User: The target is a GBS Bsp-like repeat-containing protein from Streptococcus suis, possibly a single domain of it. Its site is a set of strands rich in aromatic side chains, bordered by loops carrying lysines. The binder is an antibody Fv.

Target sequence: KPTGTITIENRNDAQGTFDVRVTNISSPKDIASVILPTWSQKDDLRWYEATRQSDGSYKLTVNKKDHKYRTGTYTVHLYYKDSNGGLTGAGGTTTHLSEAKPTGTITIENRNDAQGTFDVRVTNVSS

Starting Fv: VH: EVQLQQSGAELVRPGALVKLSCKASGFTFTDYYMHWVKQRPEQGLEWIGRINPEDGDTIYDPKFQGKASITADTSSNTAYLQLSSLTSEDTAVYYCARGPKDLIFSPMDYWGQGTSVTVSS VL: DIQMTQSPASLSVSVGETVTITCRASENIEKLLAWYQQKQGKSPQLLVYAAGSLADGVPSRFSGSGSGTQYSLKINSLQSEDFGNYYCQHNWYDEVHTFGGGTKLEIK

Structure prediction before any mutation:
């Protein structure tokens, strides 16, 4: 019976990202690649291949830009693909991405006390 | 060995009710959805619905709402398909099939032998 | 519900030829598609799942491909035992599992 531990790491609402790490990998068949189908809703399902790390784990970074910029619950499943292309399911997990908090820098420019005027500039806006 | 053994052929009258069975062996029954599929020669395969035997949750094709009722009995590892208000259009072979629960899709990887239902006046 | 349009409806070919059967979904189903073979007088059998993964025991002359709304089943070097009916199916676990209309493959 296939096994694997799925860990959600480095969740970053400002960037709209989270990392998926897979450890404790075992399958009765050979493992040619580690596949992580990930979605927030059906119409943004993506079939990702995780990257093998030097310590033998597998890692993937998910970005909401690839999932129609959706926030909310994301589902990640785990499959092992063998050398013949067969898929074996090994579990799943969920995580949550929240909206990024807006940010910006306010600068007062061109102040003129004699005329009672100044300009306001907003820069470095993010969301 | 995985087996799905379906009940025998049925000859029934219009307006009657029939209950078909599908007994599972060789695998953990509650690890799989149980699907039911109708086949008329001219129409190909029609998916009726599926049940999660663990909690009884069902999904039906809208075409079979009110016609079909799917149940499962985990003590006997048996899934059932009940068809009500039978008409000649219900004459078909009915298959059960299992599909994995822990995947984002449920391919029907093992099928029963089929049960022939004939509705005649 | 998702509609699956399968073509051709029938096909007559010789042993050794290459055959392609297609299936179009009414909306993006992103590889949540299976192919089944049904030989005369037998139950259907799973050939392909997840659009491109072969079921255990299926000969390598079968292959599936596709993404989005367009999918294909290809049979290379057709054998006499391959005749019968072929069906595609959309099968997202939490939705209606719609079959295509089928393709009858006859050996010339």
């Amino acid at each position: 019976k296939p096994t694997g531990t799925i860990t959600i790491e480095n969740r970053n609402d400002a960037q709209g990202t989270f990392d998926v790490r897979v450890t404790n990998i075992s399958s009765p068949k050979d493992i040619a690649s580690v596949i992580l189908p990930t979605w927030s809703q059906k119409d943004d399902l993506r079939w990702y291949e995780a990257t093998r790390q030097s310590d033998g784990s597998y890692k993937l970074t998910v970005n909401k830009k690839d999932h129609k910029y959706r926030t909310g619950t994301y589902t990640v499943h785990l499959y092992y693909k063998d050398s013949n292309g067969g898929l074996t399911g090994a579990g799943g997990t969920t995580t949550h991405l929240s909206e990024a908090k807006p940010t910006g820098t306010i600068t007062i420019e061109n102040r003129n006390d004699a005329q009672g005027t100044f300009d306001v500039r907003v820069t470095n806006v993010s969301s | 060995e995985v087996q799905l053994q379906q009940s025998g052929a049925e000859l029934v009258r219009p307006g009657a009710l029939v209950k078909l069975s599908c007994k599972a062996s060789g695998f953990t029954f509650t690890d799989y959805y149980m699907h039911w599929v109708k086949q008329r020669p001219e129409q190909g395969l029609e998916w009726i619905g599926r049940i999660n035997p663990e909690d009884g949750d069902t999904i039906y094709d809208p075409k079979f709402q009110g016609k079909a009722s799917i149940t499962a009995d985990t003590s006997s590892n048996t899934a059932y398909l009940q068809l009500s208000s039978l008409t000649s259009e219900d004459t078909a072979v009915y298959y059960c099939a299992r599909g994995p629960k822990d995947l984002i899709f449920s391919p029907m990887d093992y099928w029963g032998q089929g049960t022939s239902v004939t509705v005649s006046s | 519900d998702i509609q699956m349009t399968q073509s051709p409806a029938s096909l007559s070919v010789s042993v050794g030829e290459t055959v392609t059967i297609t299936c179009r979904a009414s909306e993006n189903i992103e590889k949540l598609l299976a192919w089944y073979q049904q030989k005369q007088g037998k139950s259907p059998q799973l050939l392909v799942y997840a659009a491109g993964s072969l079921a255990d025991g299926v000969p390598s002359r079968f292959s599936g491909s596709g993404s989005g709304t367009q999918y294909s089943l290809k049979i290379n070097s057709l054998q006499s035992e391959d005749f019968g009916n072929y069906y595609c199916q959309h099968n997202w676990y939490d939705e209606v599992h719609t079959f295509g209309g089928g393709t009858k493959l006859e050996i010339k």

How do they meet?

Reply: The heavy chain's CDR-H3 lies against target Trp39, Leu45, Trp47, His77 and Tyr79. The light chain shares this patch and forms salt bridges to target Lys29 and Lys42. Numbering is sequential along each chain, not by an antibody scheme. Every structure and binding effect here is computed, not measured.

User: What does heavy L103F with light A50V/E95P do?

Reply: Originally, heavy Leu103 rests on target Tyr79, light Ala50 grazes target Leu87, and light Glu95 pairs with target Lys42. The predicted effect is neutral, so the start remains the running best. The phenylalanine adds target Gly89, the valine meets target Trp47 and Leu87, and the proline loses the salt bridge. Gains and losses may cancel, or each may matter little.

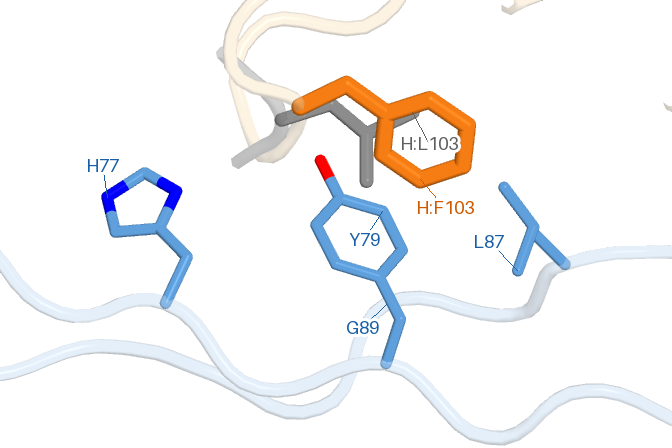
Heavy L103F near target His77, Tyr79, Leu87 and Gly89, with the old side chain gray, the new one orange and target residues blue. Each close-up shows one of several predicted models, with close polar atoms joined by dashes; the description keeps to bonds found in a majority of the models.

User: And heavy F105I?

Reply: Heavy Phe105 lies against target Trp47 and Tyr79. With isoleucine, the design is expected to be a stronger binder and becomes the running best. The new residue has no stable target contact, though light Leu32 now reaches target Lys42. The contacts hardly explain the gain; perhaps a smaller side chain lets CDR-H3 settle more easily.

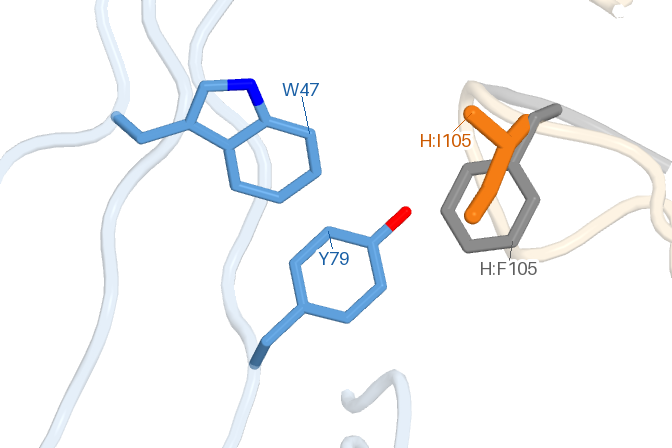
Heavy F105I beside target Trp47 and Tyr79.

User: What about light L32N/S53P/D56N?

Reply: Light Leu32 touches target Lys42 and Leu45, light Ser53 hydrogen-bonds to the backbone of target Gly85, and light Asp56 pairs with target Lys29. The modelled interface deteriorates sharply, leaving no reliable placement for the antibody. Packing, a hydrogen bond and a charge pair are all put at risk, so no single substitution takes the blame.

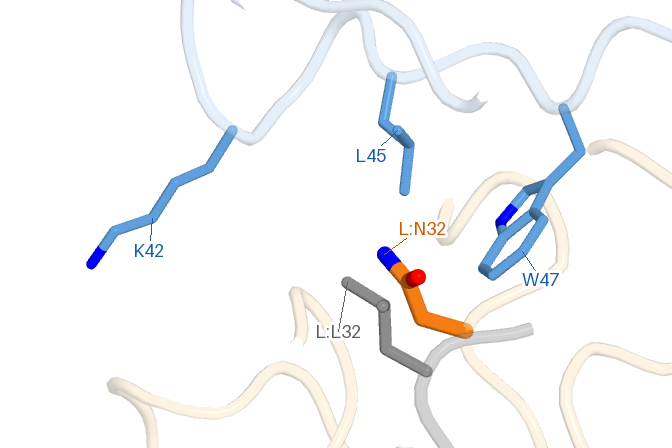
Light L32N with target Lys42, Leu45 and Trp47.

User: How does light L32H fare alone?

Reply: It replaces the same CDR-L1 leucine against target Lys42 and Leu45. The predicted effect is strongly negative, and no dependable pose emerges. This spot probably suits an aliphatic side chain better than a polar one, which would also fit the asparagine design.

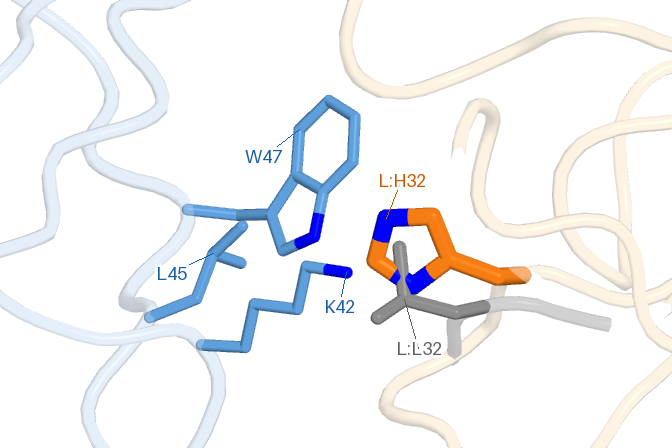
Light L32H beside target Lys42, Leu45 and Trp47.

User: What happens with light E30L?

Reply: Light Glu30, also in CDR-L1, touches target Leu45 and has a backbone hydrogen bond to target Trp47. This design is expected to be a weaker binder. Leucine contacts target Lys42, Asp43 and Leu45, but the hydrogen bond disappears and light Glu95 stops packing against that lysine. Those losses may outweigh new heavy-chain contacts with target Lys1 and Tyr79.

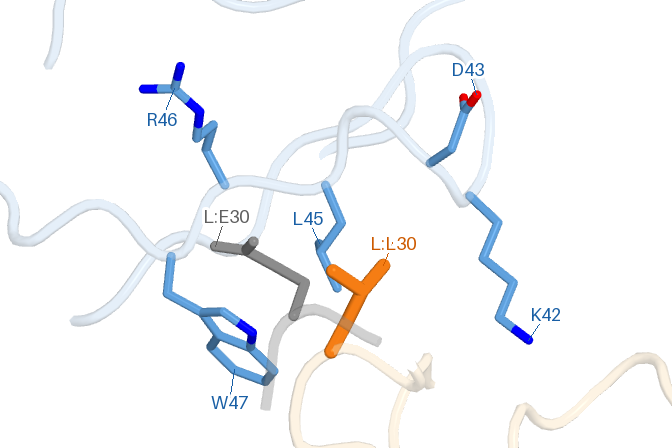
Light E30L among target Lys42, Asp43, Leu45 and Trp47.

User: And heavy Y33S with light E30K/K31G?

Reply: Heavy Tyr33 has no lasting target contact, light Glu30 holds target Leu45 and Trp47, and light Lys31 brushes that tryptophan. The modelled interface deteriorates severely, and the pose becomes uncertain. Positive charge near target Lys42, or a glycine loosening CDR-L1, could contribute.

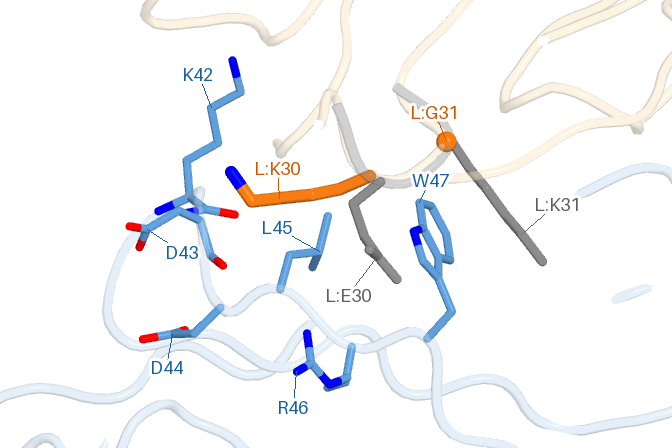
Light E30K/K31G overlaid on the earlier pose, near target Lys42, Leu45 and Trp47.

User: What comes of heavy I104L with light Y49V/W92S?

Reply: Heavy Ile104 sits among target Pro37, Trp39, Leu45, Trp47 and His77, with a backbone hydrogen bond to Tyr79. Light Tyr49, in the framework, touches target Leu87 and bonds to its backbone, while light Trp92 covers target Trp39 and Lys42.

The design is expected to be a much stronger binder, and all three substitutions enter the running best. Heavy Leu104 keeps the old contacts, adding target Lys42 and a backbone bond to His77. Heavy Leu103 gains target Gly89 and Gly91, and heavy Ile105 gains a backbone bond to target Tyr79. Light Val49 only skims target Leu87, and light Ser92 hydrogen-bonds to target Lys42. Leucine's different branching may seat CDR-H3 better along the strand, but its contribution is not isolated.

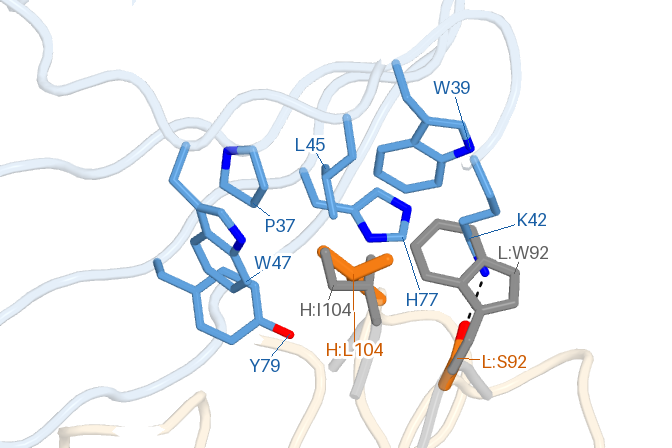
Heavy I104L and light W92S with target Trp39, Lys42, Trp47, His77 and Tyr79.

User: What about light E30N/S92W/V96Y?

Reply: Light Glu30 has its backbone bond to target Trp47, light Ser92 bonds to target Lys42, and light Val96 makes no consistent contact. The modelled interface is about as good as before, so the running best stands. Asparagine keeps the bond, touches target Leu45 and bonds to its backbone. Tryptophan covers target Trp39, Lys42 and Leu45, while tyrosine finds no steady partner. Lost packing, of heavy Leu103 on target Tyr79 and light Ala50 on target Trp47, may offset the gains.

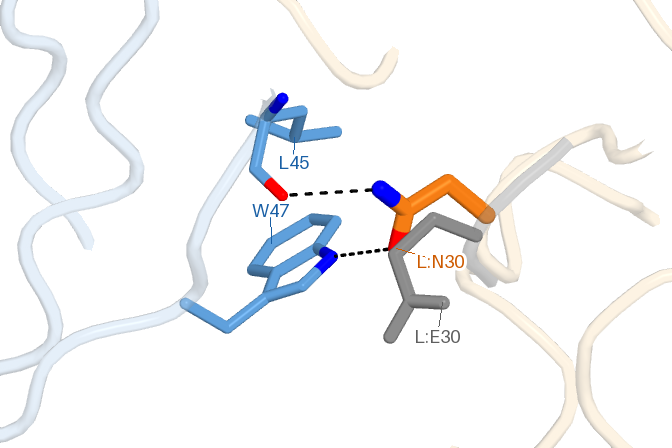
Light E30N beside target Leu45 and Trp47.

User: How about heavy L104Y with light E30Y/K31Y?

Reply: Heavy Leu104 fills the pocket around target Trp39, Trp47 and His77, and both light residues contact target Trp47. The predicted effect is heavily negative, with no trustworthy pose. Three bulky rings may crowd the centre of the site.

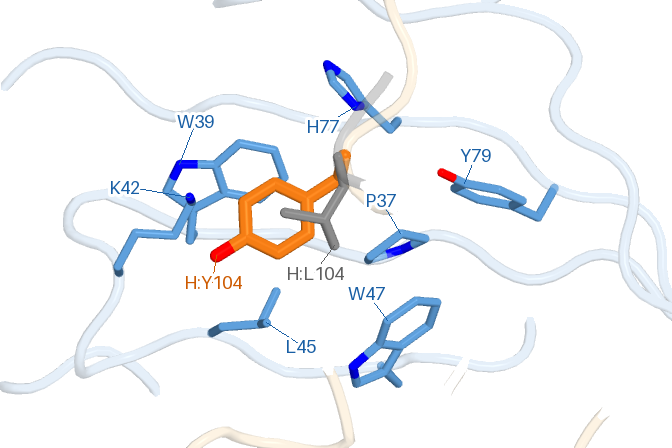
Heavy L104Y overlaid on the earlier pose, among target Trp39, Trp47 and His77.

User: And heavy L104Y with light D56Q/S92D?

Reply: Besides the pocket leucine, this replaces light Asp56, paired with target Lys29, and light Ser92, bonded to target Lys42. It is expected to be a far weaker binder, and its placement is unresolved. Both designs with heavy Tyr104 fare badly, suggesting the ring is too large, although neither tests it alone.

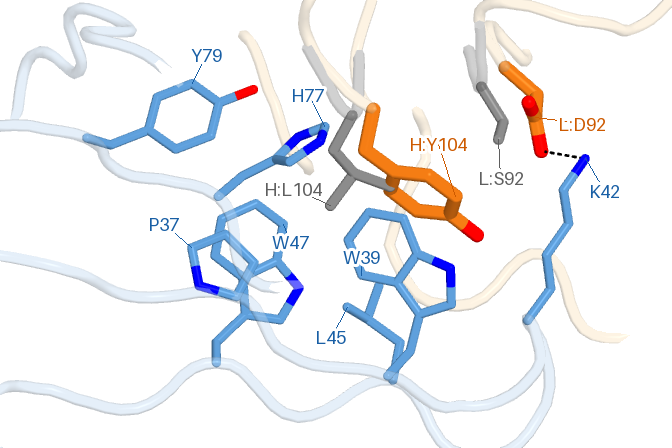
Heavy L104Y and light S92D with target Trp39, Lys42, Trp47 and His77.

User: What does heavy L103N with light S53D/Y93N do?

Reply: Heavy Leu103 lies over target Tyr79, Gly89 and Gly91, light Ser53 bonds to target Gly85, and light Tyr93 grazes target Trp39 and Lys42. The modelled interface deteriorates greatly, and new contacts cannot be assigned. Glycines leave a flat surface that leucine may cover better than polar asparagine, though the light substitutions could also be responsible.

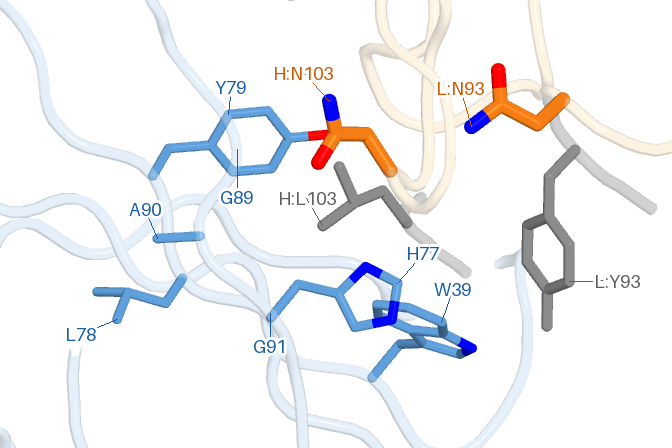
Heavy L103N and light Y93N near target Trp39, Tyr79, Gly89 and Gly91.

User: What about heavy I105D with light E30Y/Y93S?

Reply: Heavy Ile105 meets target Tyr79 through packing and a backbone bond, light Glu30 bonds to target Trp47, and light Tyr93 skims target Trp39 and Lys42. A large negative effect is predicted, without a settled pose. Burying aspartate's charge beside aromatic rings is plausibly costly, and light Tyr30 may add crowding.

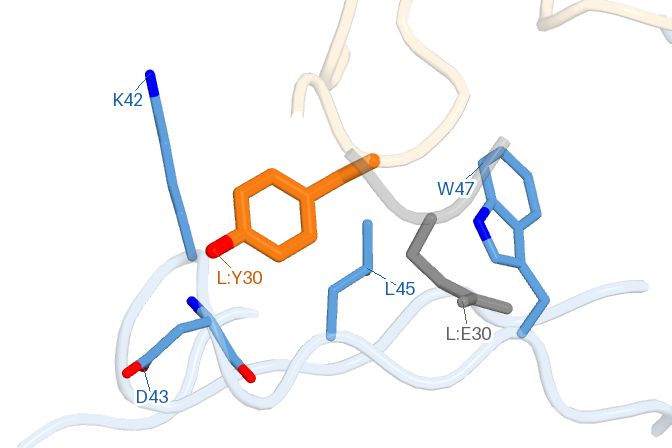
Light E30Y near target Lys42, Asp43, Leu45 and Trp47.

User: And heavy L104G with light L32R/V49E?

Reply: Heavy Leu104 occupies the central pocket, light Leu32 rests on target Leu45, and light Val49 just reaches target Leu87. The result is expected to be a much weaker binder, with no clear docking position. Glycine probably leaves the pocket empty, while the other substitutions bring charges to nonpolar surfaces.

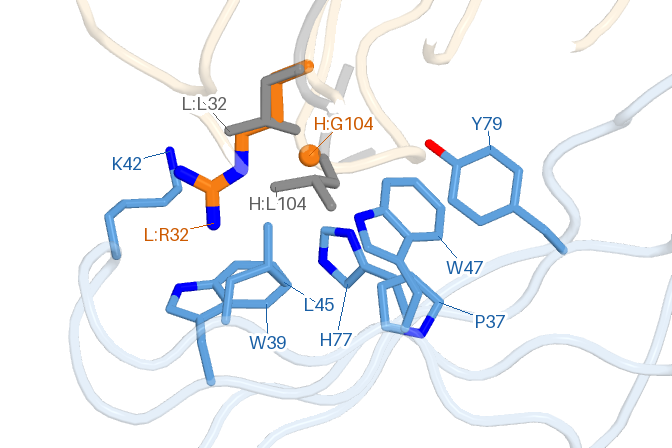
Heavy L104G and light L32R overlaid on the earlier pose, with target Trp39, Leu45, Trp47 and His77.

User: How does light E30N/S92W/Y93P fare?

Reply: Light Glu30 bonds to target Trp47, light Ser92 bonds to target Lys42, and light Tyr93 brushes target Trp39 and Lys42. The modelled interface improves, making this the running best. Light Asn30 keeps the backbone bond, adds another hydrogen bond to target Trp47, and both touches target Leu45 and bonds to its backbone. Light Trp92 covers target Trp39, Lys42 and Leu45, while heavy Leu103 loses target Tyr79 and Gly89.

Light Pro93 has no persistent target contact, but may stiffen CDR-L3. Since light E30N/S92W is neutral alongside V96Y, the gain seems to depend on adding the proline, keeping light Val96, or both.

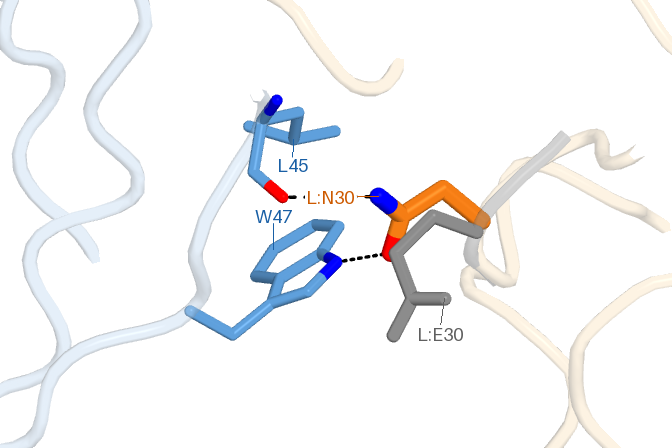
Light E30N with target Leu45 and Trp47.

User: What happens with heavy I105P and light N30Y/N91D?

Reply: Heavy Ile105 touches target Trp47 and Tyr79, with a backbone bond to the latter. Light Asn30 bonds to target Leu45 and Trp47, and light Asn91 has no regular target partner. The predicted effect is sharply negative, and the pose is unreliable. Proline cannot donate a backbone hydrogen bond and tyrosine lacks asparagine's compact amide, so both attachment points may suffer.

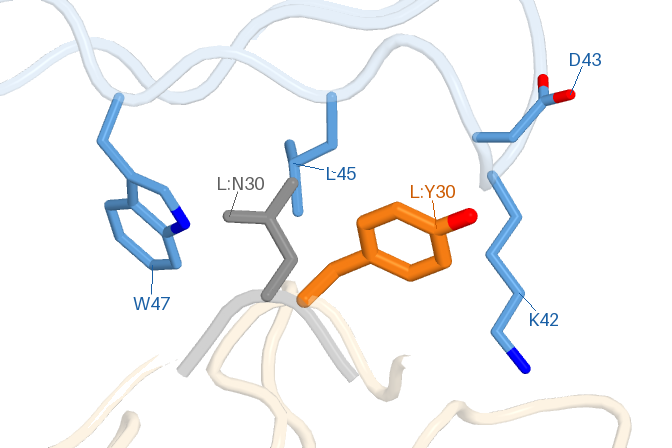
Light N30Y beside target Lys42, Asp43, Leu45 and Trp47.

User: And light E95Q?

Reply: Light Glu95, in CDR-L3, forms a salt bridge with target Lys42. Predicted binding is essentially unchanged, and the running best keeps glutamate. Glutamine scarcely reaches the lysine, and heavy Asp31 loses its salt bridge to target Lys1. These pairs apparently contribute little, perhaps because water competes for them.

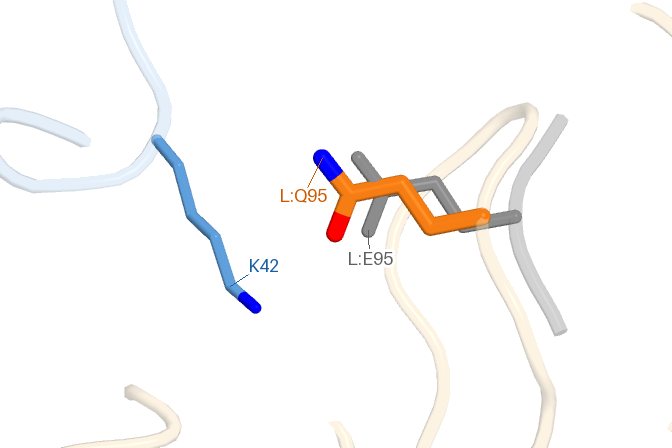
Light E95Q beside target Lys42.

User: Which design is best overall?

Reply: It carries heavy I104L/F105I and light E30N/Y49V/Y93P, with light Trp92 restored. It is expected to be a much stronger binder than the start, and its interface is modelled with confidence.

Final Fv: VH: EVQLQQSGAELVRPGALVKLSCKASGFTFTDYYMHWVKQRPEQGLEWIGRINPEDGDTIYDPKFQGKASITADTSSNTAYLQLSSLTSEDTAVYYCARGPKDLLISPMDYWGQGTSVTVSS VL: DIQMTQSPASLSVSVGETVTITCRASENINKLLAWYQQKQGKSPQLLVVAAGSLADGVPSRFSGSGSGTQYSLKINSLQSEDFGNYYCQHNWPDEVHTFGGGTKLEIK

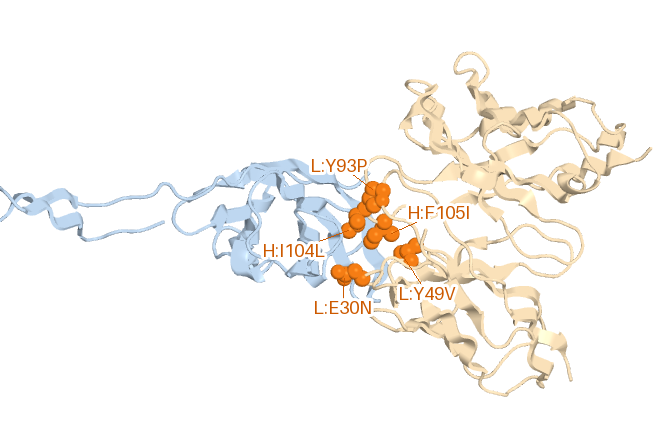
The whole final complex, with the target pale blue, the binder pale orange and side chains differing from the start as orange spheres.

User: What does this target want from a binder?

Reply: The predictions favor medium-sized aliphatic side chains on CDR-H3. Heavy Leu104 fills the pocket of target Pro37, Trp39, Leu45, Trp47 and His77, flanked by heavy Leu103 and Ile105, with backbone bonds to target His77 and Tyr79. At heavy 105, isoleucine is preferred to phenylalanine.

On the light chain, they favor leucine at 32 against target Leu45, and the combination of a small hydrogen-bonding amide at 30, tryptophan at 92 and proline at 93. Light Ser53 and Asp56 supply polar contacts, though neither is tested alone, and the charge at light 95 appears dispensable.

They disfavor histidine at light 32 and leucine at light 30. Less certainly, because the evidence comes from combined substitutions, they argue against tyrosine or glycine at heavy 104, polar residues at heavy 103 or 105, proline at heavy 105, and tyrosine or lysine at light 30.